# Mutating a nanobody against YdaF

A binder at this site on YdaF, a putative bacterial ribosomal N-acetyltransferase, faces a mixture of oily, aromatic and charged side chains. The chemical problem is to cover the nonpolar surface without leaving polar groups stripped of water and short of partners. All structures and outcomes here came from computer prediction, and real binding may differ.

Target: MGTEAFIAPERYVTPGFVLRSYLPGDGGLLAEAVNGSYEHLAPFMVWAKPHQSVEESEITVRRFRARYLLNDDFVLGIFSPDERRLLGGSGFHLREGGLPQRAAEIGMWIRADAAGKGLGTAVLRALLTWGFTEWPWERLAWRCDGRNLASRRTAEKAGLTHEGVLRQHLLLADGSRRDTYLYAMLKADWLAQRSA

Starting nanobody: QVQLVESGGGLVQAGGSLRLSCAASGRTFGSYIMGWFRQAPGKEREFVAAIDLGLGTTYYADSVKGRFTISRDNAKNTVYLQMNSLKPEDTAVYYCAALDLDTPLRTNDPEFYWGQGTQVTVSS

Predicted starting complex, target first:
């Protein structure tokens, strides 16, 4: 089956949140969540815009929707149950070989006023369930800066296997290098845990 | 995956000018900021200039304001650094860099893309 014809699932509902593709009109929700979380996202401050207008965010959500439709990157919003607030962002990203290899990388950020309350772990567990039951994934990866203890704990609490460390993996804007921690869950492992 | 290739470096006399180019290839779907860093021997890499490819907004380090101009040619996926009134202190390896501005909104593992660098030497 060609990857261009794949019809990705677009929405996954839980009692605590809705995972879905962004849609035209979501720009205001994205702007609110990002602007309230600027310091939380601060690793990009040298280059990053400290404030995003609703118009800029609308262009961004439309770009995310376009990539979803093209099977180019499956960017998701984490919405409140009534979908009136954006709580963060996530996705099934295709750095890990993508649809032909049936492997994706999960990324995530949680807005500052929702962080630290177990939401990230709950969303990651939902993405594993959704990804292994309604998507073709055989492997779901998670990467983070080794100094990001919250991200590492989220992966560990969701049951991902720590697969290693890419030492001095990324050159940062200040000229220093960071280690990258690698985690993954296999569909076979996920199924075995559910069968037991 | 974005690949960056710099060109235009060389030897120039103080007070002279040089134009650096950085061509981007690979996947460019997204909102990118591109720019230049430099590193002199024994020093940390430092920011020089950047341009938001979507909006055209430019950013400059104080040490180069008024002397350097960053610009873009989106049809060629290329950014340029026009360096005028060059000083011996500008001698460095100049690295092109890119950041996908959408990455922080999608993933907890953003990364910069770096070129291999081009040498600029300003003689007194």
């Amino acid at each position: 089956m060609g990857t261009e014809a794949f019809i990705a699932p677009e929405r996954y509902v839980t009692p605590g949140f809705v995972l879905r593709s962004y849609l035209p009109g979501d720009g205001g929700l994205l702007a609110e969540a990002v602007n309230g979380s600027y310091e939380h996202l601060a690793p990009f401050m040298v280059w990053a815009k400290p404030h995003q207008s609703v118009e800029e965010s609308e262009i961004t959500v439309r770009r995310f929707r376009a990539r979803y439709l093209l099977n180019d990157d499956f960017v998701l919003g984490i919405f409140s149950p009534d979908e009136r607030r954006l709580l963060g962002g996530s996705g099934f990203h295709l750095r890990e070989g993508g649809l032909p290899q049936r492997a994706a990388e999960i990324g995530m950020w949680i807005r500052a006023d929702a962080a630290g309350k177990g939401l990230g772990t709950a969303v990651l567990r939902a993405l594993l369930t959704w990804g292994f039951t309604e998507w073709p994934w055989e492997r779901l990866a998670w990467r983070c800066d080794g100094r990001n203890l919250a991200s590492r704990r989220t992966a560990e609490k969701a049951g991902l296997t720590h697969e290693g460390v890419l030492r001095q993996h990324l050159l940062l804007a200040d000229g220093s290098r960071r280690d990258t921690y690698l985690y993954a869950m296999l569909k076979a492992d996920w199924l075995a845990q559910r069968s037991a | 995956q974005v690949q960056l290739v710099e060109s235009g470096g060389g030897l120039v006399q103080a007070g002279g000018s040089l134009r650096l180019s950085c061509a981007a290839s690979g996947r460019t779907f997204g909102s990118y900021i591109m720019g230049w860093f430099r590193q002199a021997p024994g020093k940390e890499r430092e920011f020089v200039a950047a341009i938001d490819l979507g909006l055209g907004t430019t950013y400059y380090a104080d040490s180069v304001k008024g002397r350097f101009t960053i610009s873009r040619d989106n049809a060629k996926n290329t950014v340029y650094l026009q360096m005028n009134s060059l000083k011996p202190e500008d001698t460095a390896v100049y690295y092109c860099a890119a950041l996908d501005l959408d990455t922080p909104l999608r993933t907890n593992d953003p990364e910069f893309y770096w070129g291999q660098g081009t040498q600029v030497t300003v003689s007194s």

Residues are numbered sequentially along each chain, without an antibody numbering scheme, and all mutations are in the binder. Each variant was built on the reference, the best design up to that point. The first reference was the starting nanobody, which had no reliably predicted binding position.

Variant 1. F29N in CDR1, with R106F and D109H in CDR3, likely made the nanobody a looser binder than the reference. The set exchanged an aromatic ring for an amide and replaced charged loop residues with rings. Neither design could be placed with confidence, so no contact explained the difference.

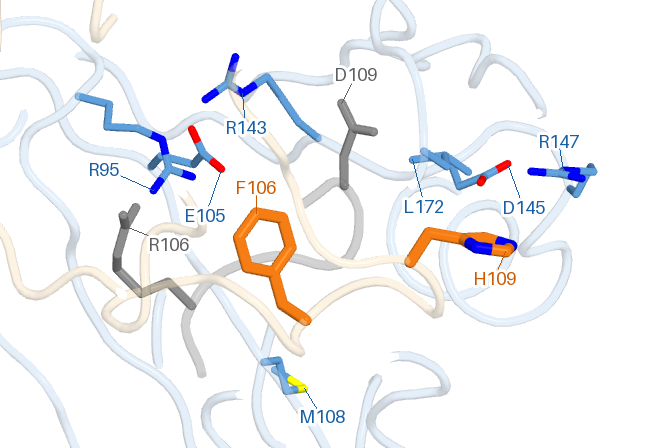
R106F and D109H near target Arg95, Glu105 and Arg143, with the old binder laid onto the new pose, old side chains gray, new ones orange and target residues blue. These views use one predicted model apiece and draw its polar contacts as dashes; the text follows the consensus of the predictions, so the two can differ.

Variant 2. With G30S in CDR1 and T103P and N108S in CDR3, the prediction left the reference as the better binder. Removing glycine and adding proline both tend to restrict a backbone, but the placement remained uncertain and the cause could not be traced.

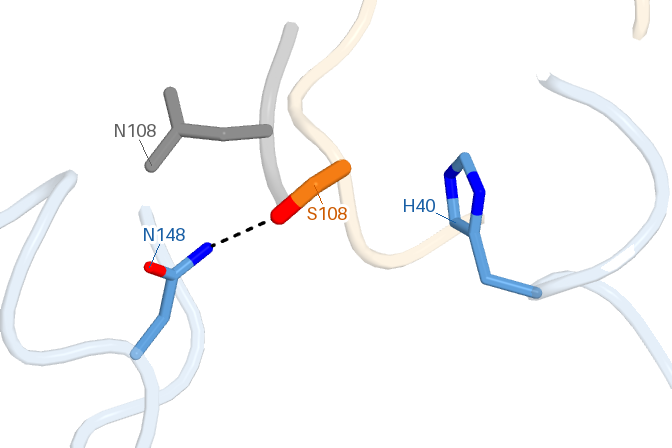
N108S near target His40 and Asn148, with the old binder laid onto the new pose.

Variant 3. Here is what F29S in CDR1, G54L in CDR2 and R106S in CDR3 did: they raised predicted affinity. A credible pose appeared, in which binder Ser29 grazed target Asp72, Leu54 lay against target Arg63, and Ser106 hydrogen-bonded to target His93 through both backbone and side chain. Leucine can cover the hydrocarbon stem of an arginine, and serine may have fitted where a long cation could not. No mutation could be credited alone, and all three entered the new reference.

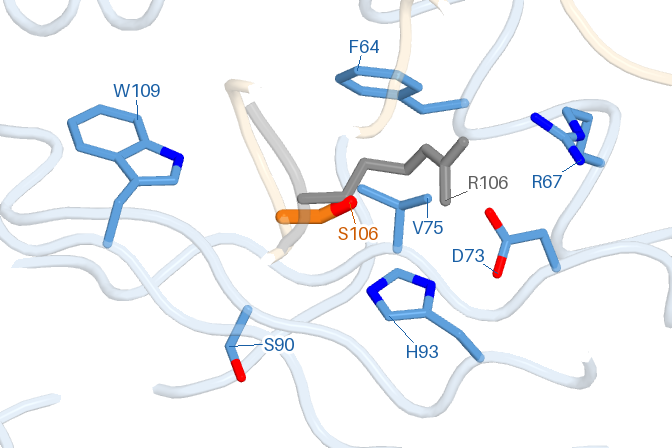
R106S among target Phe64, Val75, Ser90 and His93.

Variant 4. Against the target, the D109N variant was predicted to perform worse than the reference. Binder Asp109 had rested on target Cys144 and Asp145, hydrogen-bonded to the Asp145 backbone and formed a salt bridge with Arg178. With asparagine, the pose became uncertain. Since the amide has nearly the same shape as the carboxylate, the negative charge probably mattered.

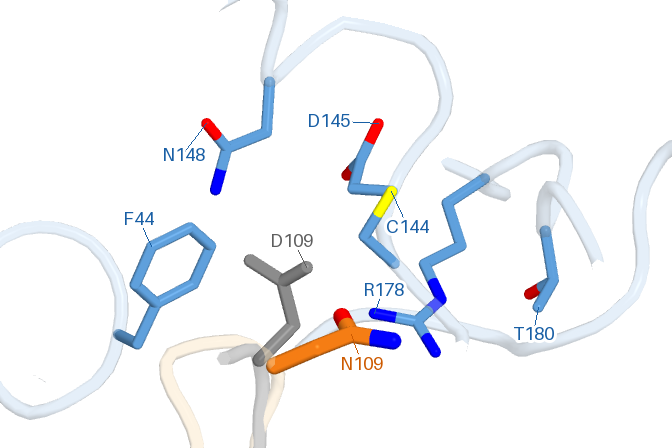
D109N laid onto the earlier pose, near target Cys144, Asp145 and Arg178.

Variant 5. The predicted binding call for G30R in CDR1 with L105V in CDR3 was a large loss. Binder Gly30 had lain at the edge of target Arg67, while Leu105 had nestled against target Leu30 and Phe64, its backbone hydrogen-bonded to Trp109. The variant had no dependable pose. Repulsion between arginines, the shorter reach of valine, or both could have been responsible.

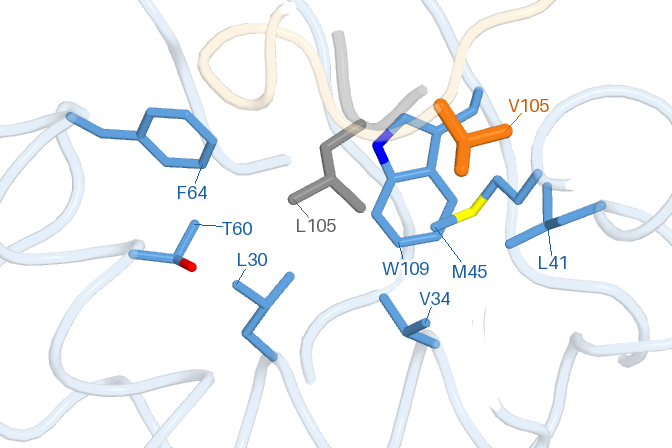
L105V among target Leu30, Val34, Phe64 and Trp109.

Variant 6. D109P likely loosened binding relative to the reference. The model could no longer place the binder reliably. Proline constrains the backbone and, like asparagine, cannot form the salt bridge to target Arg178, so both substitutions pointed toward a need for an acid here.

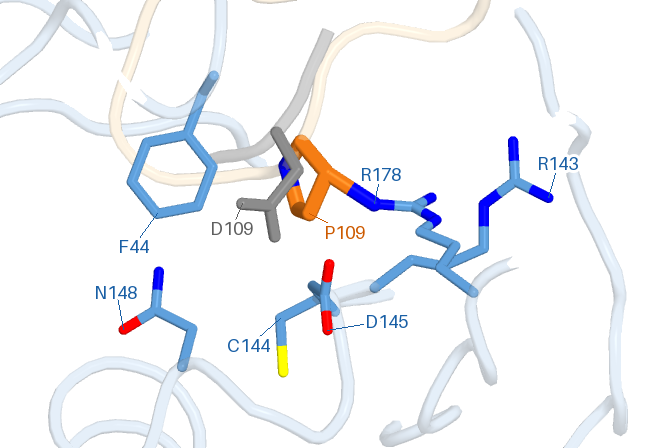
D109P near target Arg143, Asp145 and Arg178.

Variant 7. Once L54G in CDR2 and T107F in CDR3 were made, the reference was expected to remain the stronger binder. The reversion to glycine removed the side chain that had covered target Arg63. Binder Thr107 had only brushed target Arg95, Glu105, Gly107 and Met108, but a phenyl ring may have been too bulky there. The pose became unreliable, and the two effects could not be separated.

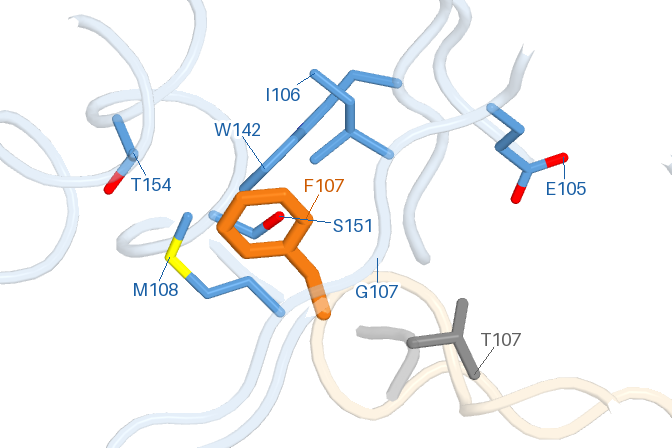
T107F laid onto the earlier pose, near target Glu105, Gly107 and Met108.

Variant 8. N108S, on its own, sharply lowered predicted affinity. Binder Asn108 had leaned on target Trp142 and hydrogen-bonded to Ser151 and the backbone of Arg143. With serine, no trustworthy pose remained. An asparagine amide can donate and accept hydrogen bonds at some distance from the main chain, and a short hydroxyl probably could not span the same partners.

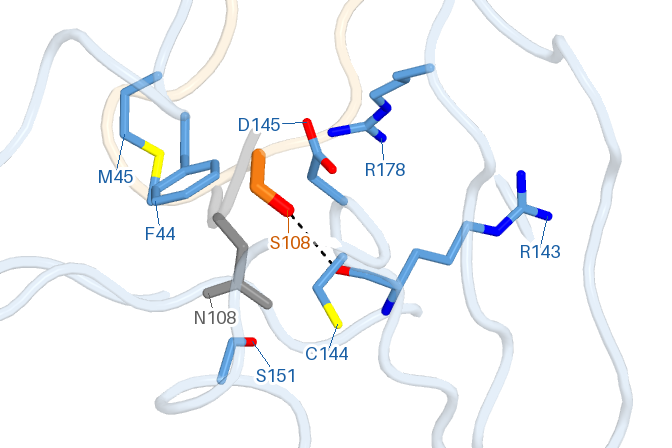
N108S near target Arg143, Cys144 and Ser151.

Variant 9. The S106Y variant performed worse than the reference in the prediction. Binder Ser106 had hydrogen-bonded to target His93, whereas the tyrosine variant could not be positioned with confidence. Tyrosine keeps a hydroxyl but holds it much farther out, which suggested that compact size was part of serine's value.

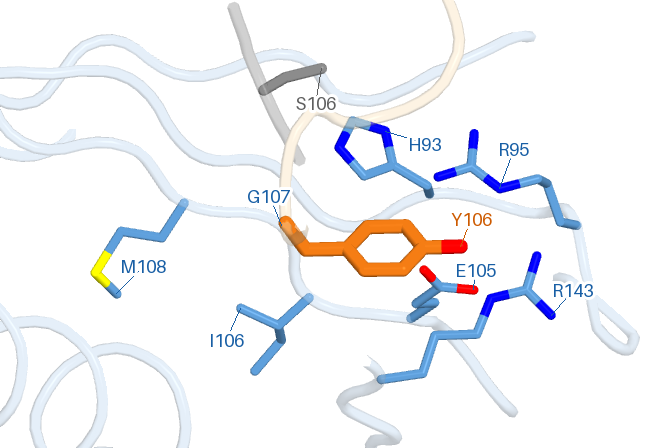
S106Y laid onto the earlier pose, near target His93, Arg95 and Met108.

Variant 10. For F112R in CDR3, the computed call was a large loss of binding. Binder Phe112 had sat against target Trp47 and Ala173, and arginine left the pose in doubt. Trading a hydrophobic ring for a strongly hydrated cation probably made this nonpolar patch costly to cover.

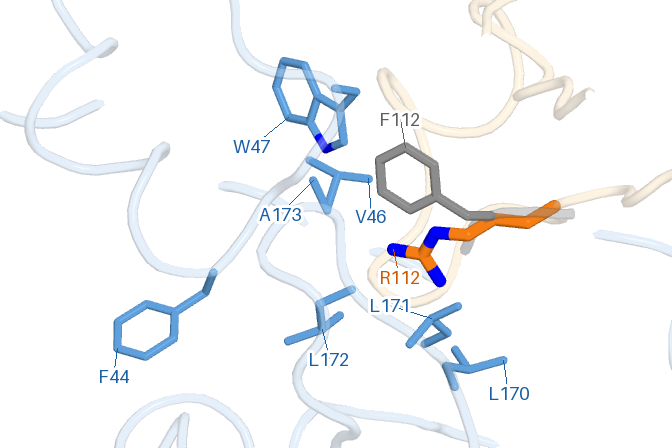
F112R near target Trp47, Leu172 and Ala173.

Variant 11. P104I in CDR3 likely made the nanobody a tighter binder than the reference. Both side chains touched target Met45, and the recognizable changes lay elsewhere. Binder Asp109 and Glu111 gained salt bridges to target Arg95, and Asp102 moved clear of the like charge on target Asp73. In exchange, Asp109 lost its hold on target Asp145 and came near Glu105, another acid. Removing proline's constraint may have let the loop settle differently while keeping a hydrophobic partner for methionine. This variant became the reference.

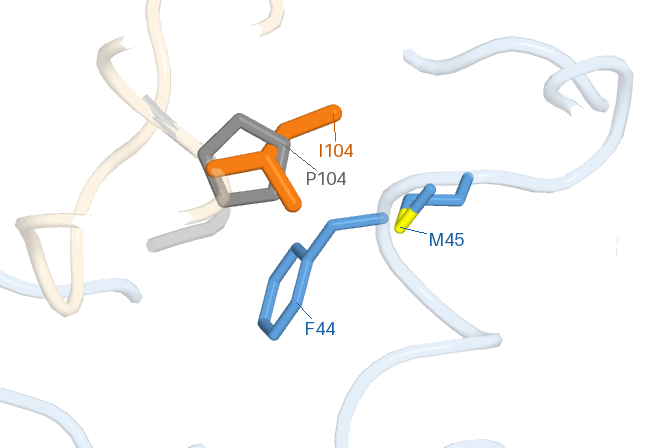
P104I beside target Phe44 and Met45.

Variant 12. With D102R, S106Y and E111Q, all in CDR3, the reference was still predicted to bind better. Binder position 102 stayed against target Phe64 but lost its salt bridges to Arg63 and Arg67. Gln111 offered target Arg95 a hydrogen bond in place of a salt bridge, and binder Asp109 also lost its pairing with that arginine. Tyr106 added contacts with target Asp73, Ser90 and the Met108 backbone, but these apparently did not offset the lost charge pairs.

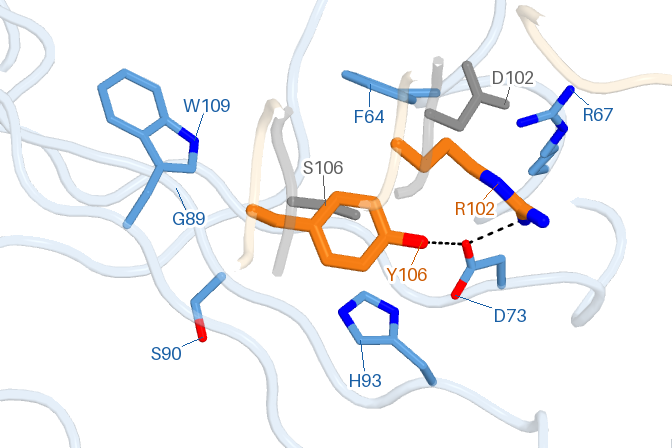
S106Y and D102R among target Phe64, Arg67, Asp73 and His93.

Variant 13. G35R in CDR1, with L99I and N108W in CDR3, greatly lowered predicted affinity. Binder Asn108 had hydrogen-bonded to target Ser151 and the backbones of Met108 and Arg143. Tryptophan gave up this network and lay against target His40, Leu41 and Trp109. Binder Arg35 reached target Val46, Ile99 only skimmed Phe44, and binder positions 35, 37 and 99 all left target Trp47. Both the lost hydrogen bonds and the lost packing plausibly contributed.

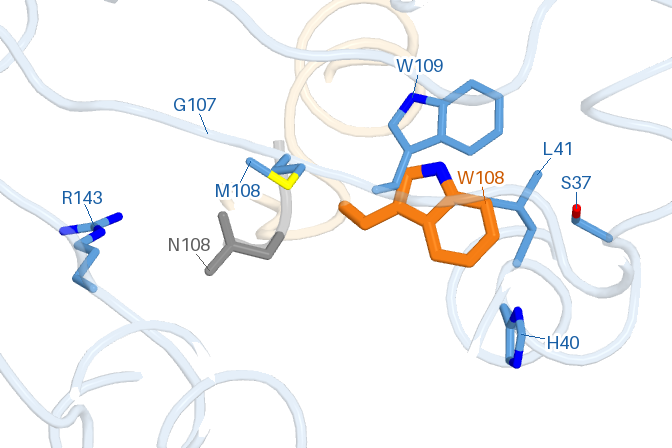
N108W among target His40, Leu41, Met108 and Trp109.

Variant 14. The variant carrying S31L in CDR1 and A98P and N108G in CDR3 was modelled as performing worse than the reference. Binder Leu31 could not keep serine's hydrogen bond to target Arg63, Pro98 lost alanine's light touch on Trp47, and Gly108 retained only a faint contact with Met108. The pose shifted, adding some packing, such as binder Tyr32 on target Arg63. It also broke binder Asp102's salt bridge to target Arg67 and Trp114's hydrogen bond to the target Leu171 backbone. New packing again seemed a poor substitute for polar pairing.

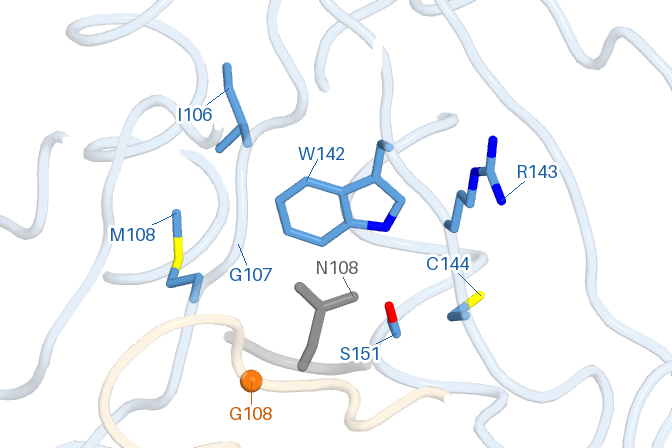
N108G near target Met108, Trp142, Arg143 and Ser151.

Variant 15. The predicted call for L99F, D102N and E111S in CDR3 was a loss. Binder Phe99 did not keep leucine's contact with target Trp47, and Ile104 came off target Met45. Binder Asn102 exchanged the salt bridges to target Arg63 and Arg67 for contacts with Asp73 and Val75, while Ser111 only hydrogen-bonded to Arg95. As in variant 12, the two acids were removed together, so their separate worth remained unknown.

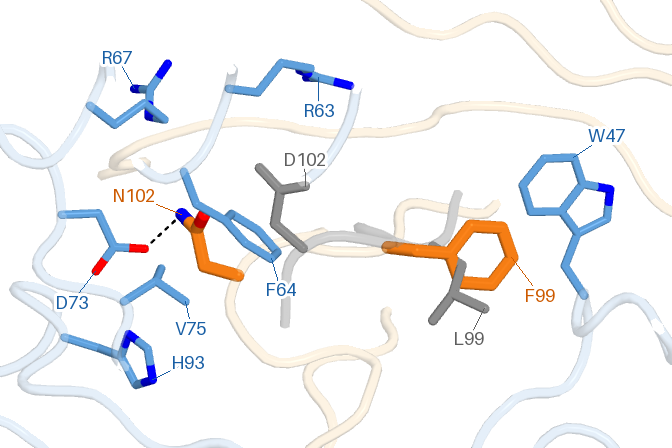
D102N and L99F near target Trp47, Arg63, Arg67 and Asp73.

Variant 16. L99V and S106N in CDR3 likely gave a looser binder than the reference. Binder Val99, shorter than leucine, had no lasting contact with target Trp47, and Leu105 slipped off target Val34. Binder Asn106 preserved serine's contact with target Val75 and its backbone hydrogen bond to His93. Lost hydrophobic packing was the more visible explanation, though neither mutation was tested alone.

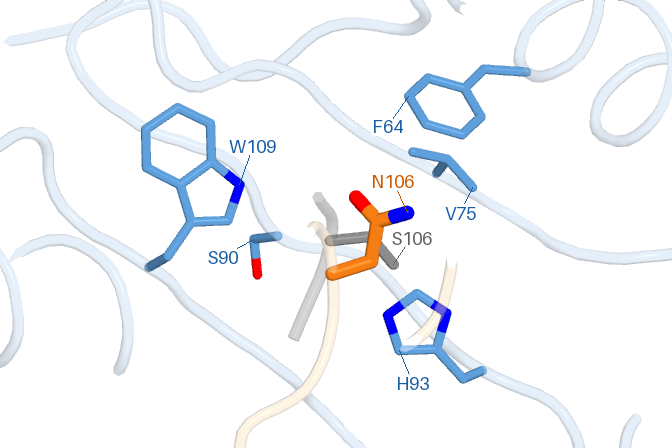
S106N among target Val75, Ser90 and His93.

Variant 17. With I104P, T107F and N108S in CDR3, the reference was predicted to be by far the better binder. Binder Ile104 had contacted target Met45, Thr107 had lain on Gly107, and Asn108 had held its hydrogen-bond network. The variant had no credible pose. This agreed with the single mutations, which had favored isoleucine at 104 and asparagine at 108, and left the share of T107F unresolved.

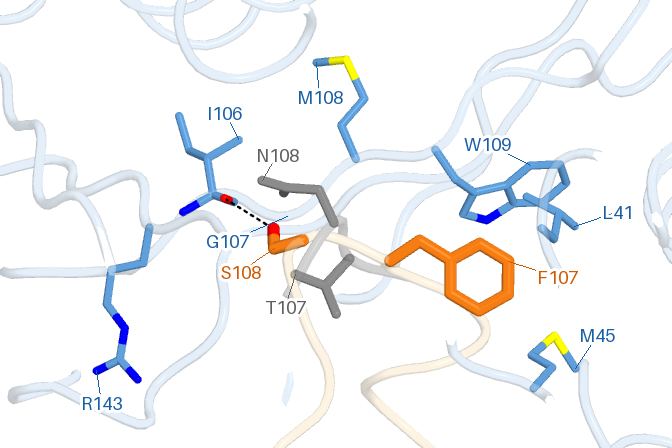
N108S and T107F near target Gly107, Met108 and Arg143.

Variant 18. Together, L99I and T103Y in CDR3 raised predicted affinity. Binder Ile99 kept leucine's contact with target Trp47. Thr103 had lacked a stable partner, but Tyr103 lay against target His93 and Arg95, whose flat groups suit an aromatic ring. Binder Tyr59 also reached target Trp47, and framework Arg45 made a backbone hydrogen bond with target Asp174. Against that, binder Glu44 approached the like charge of Asp174, Phe37 left target Trp47, and Leu105 left Val34. The tyrosine was a plausible source of the gain, but it was not isolated, and both mutations were kept.

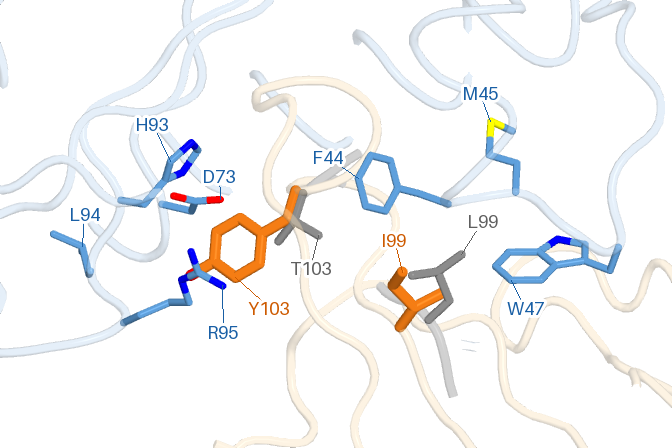
L99I and T103Y near target Trp47, His93 and Arg95.

Variant 18 was the best design overall, carrying F29S, G54L, L99I, T103Y, P104I and R106S. It was predicted to bind far better than the starting nanobody, with moderate confidence in the modelled interface.

Final nanobody: QVQLVESGGGLVQAGGSLRLSCAASGRTSGSYIMGWFRQAPGKEREFVAAIDLLLGTTYYADSVKGRFTISRDNAKNTVYLQMNSLKPEDTAVYYCAAIDLDYILSTNDPEFYWGQGTQVTVSS

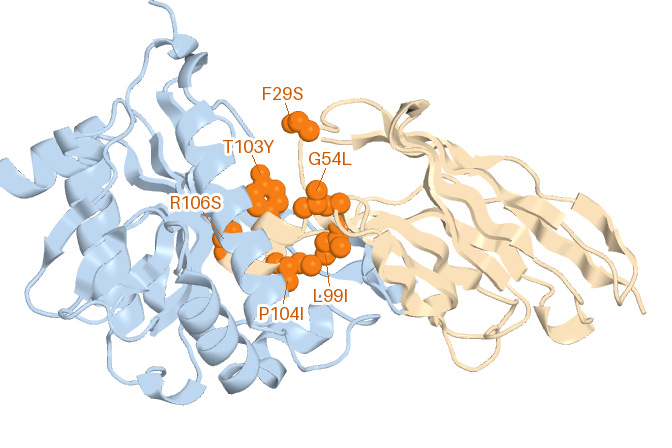
The final complex, with the target pale blue, the binder pale orange and side chains that differ from the start as orange spheres.

For this target, the predictions favored an interface carried mainly by CDR3, with hydrophobic residues on the nonpolar patches. Target Trp47 was covered by binder Ile99, Ile104 and Phe112, helped by Ile33, Phe47, Ala50 and Tyr59. Binder Ile104 also met target Met45, Leu105 met Phe64, Leu54 met Arg63, and Tyr103 met His93 and Arg95.

They also favored acids opposite the target's arginines: binder Asp100 and Asp102 at the Arg63 and Arg67 patch, Asp109 at Arg143 and Arg178, and Glu111 at Arg95 and Arg143. Compact polar residues were preferred at binder positions 106 to 108. Asn108 had strong support, although only its backbone hydrogen bond to target Met108 persisted in the final model.

The clearest changes to avoid, each predicted to weaken binding on its own, were removing the acid at 109, shortening Asn108, and placing tyrosine at 106, arginine at 112 or proline at 104. Combined mutations also argued, less firmly, against losing the acids at 102 and 111, shortening the side chains at 99 and 105, and adding a bulky ring at 107 or 108.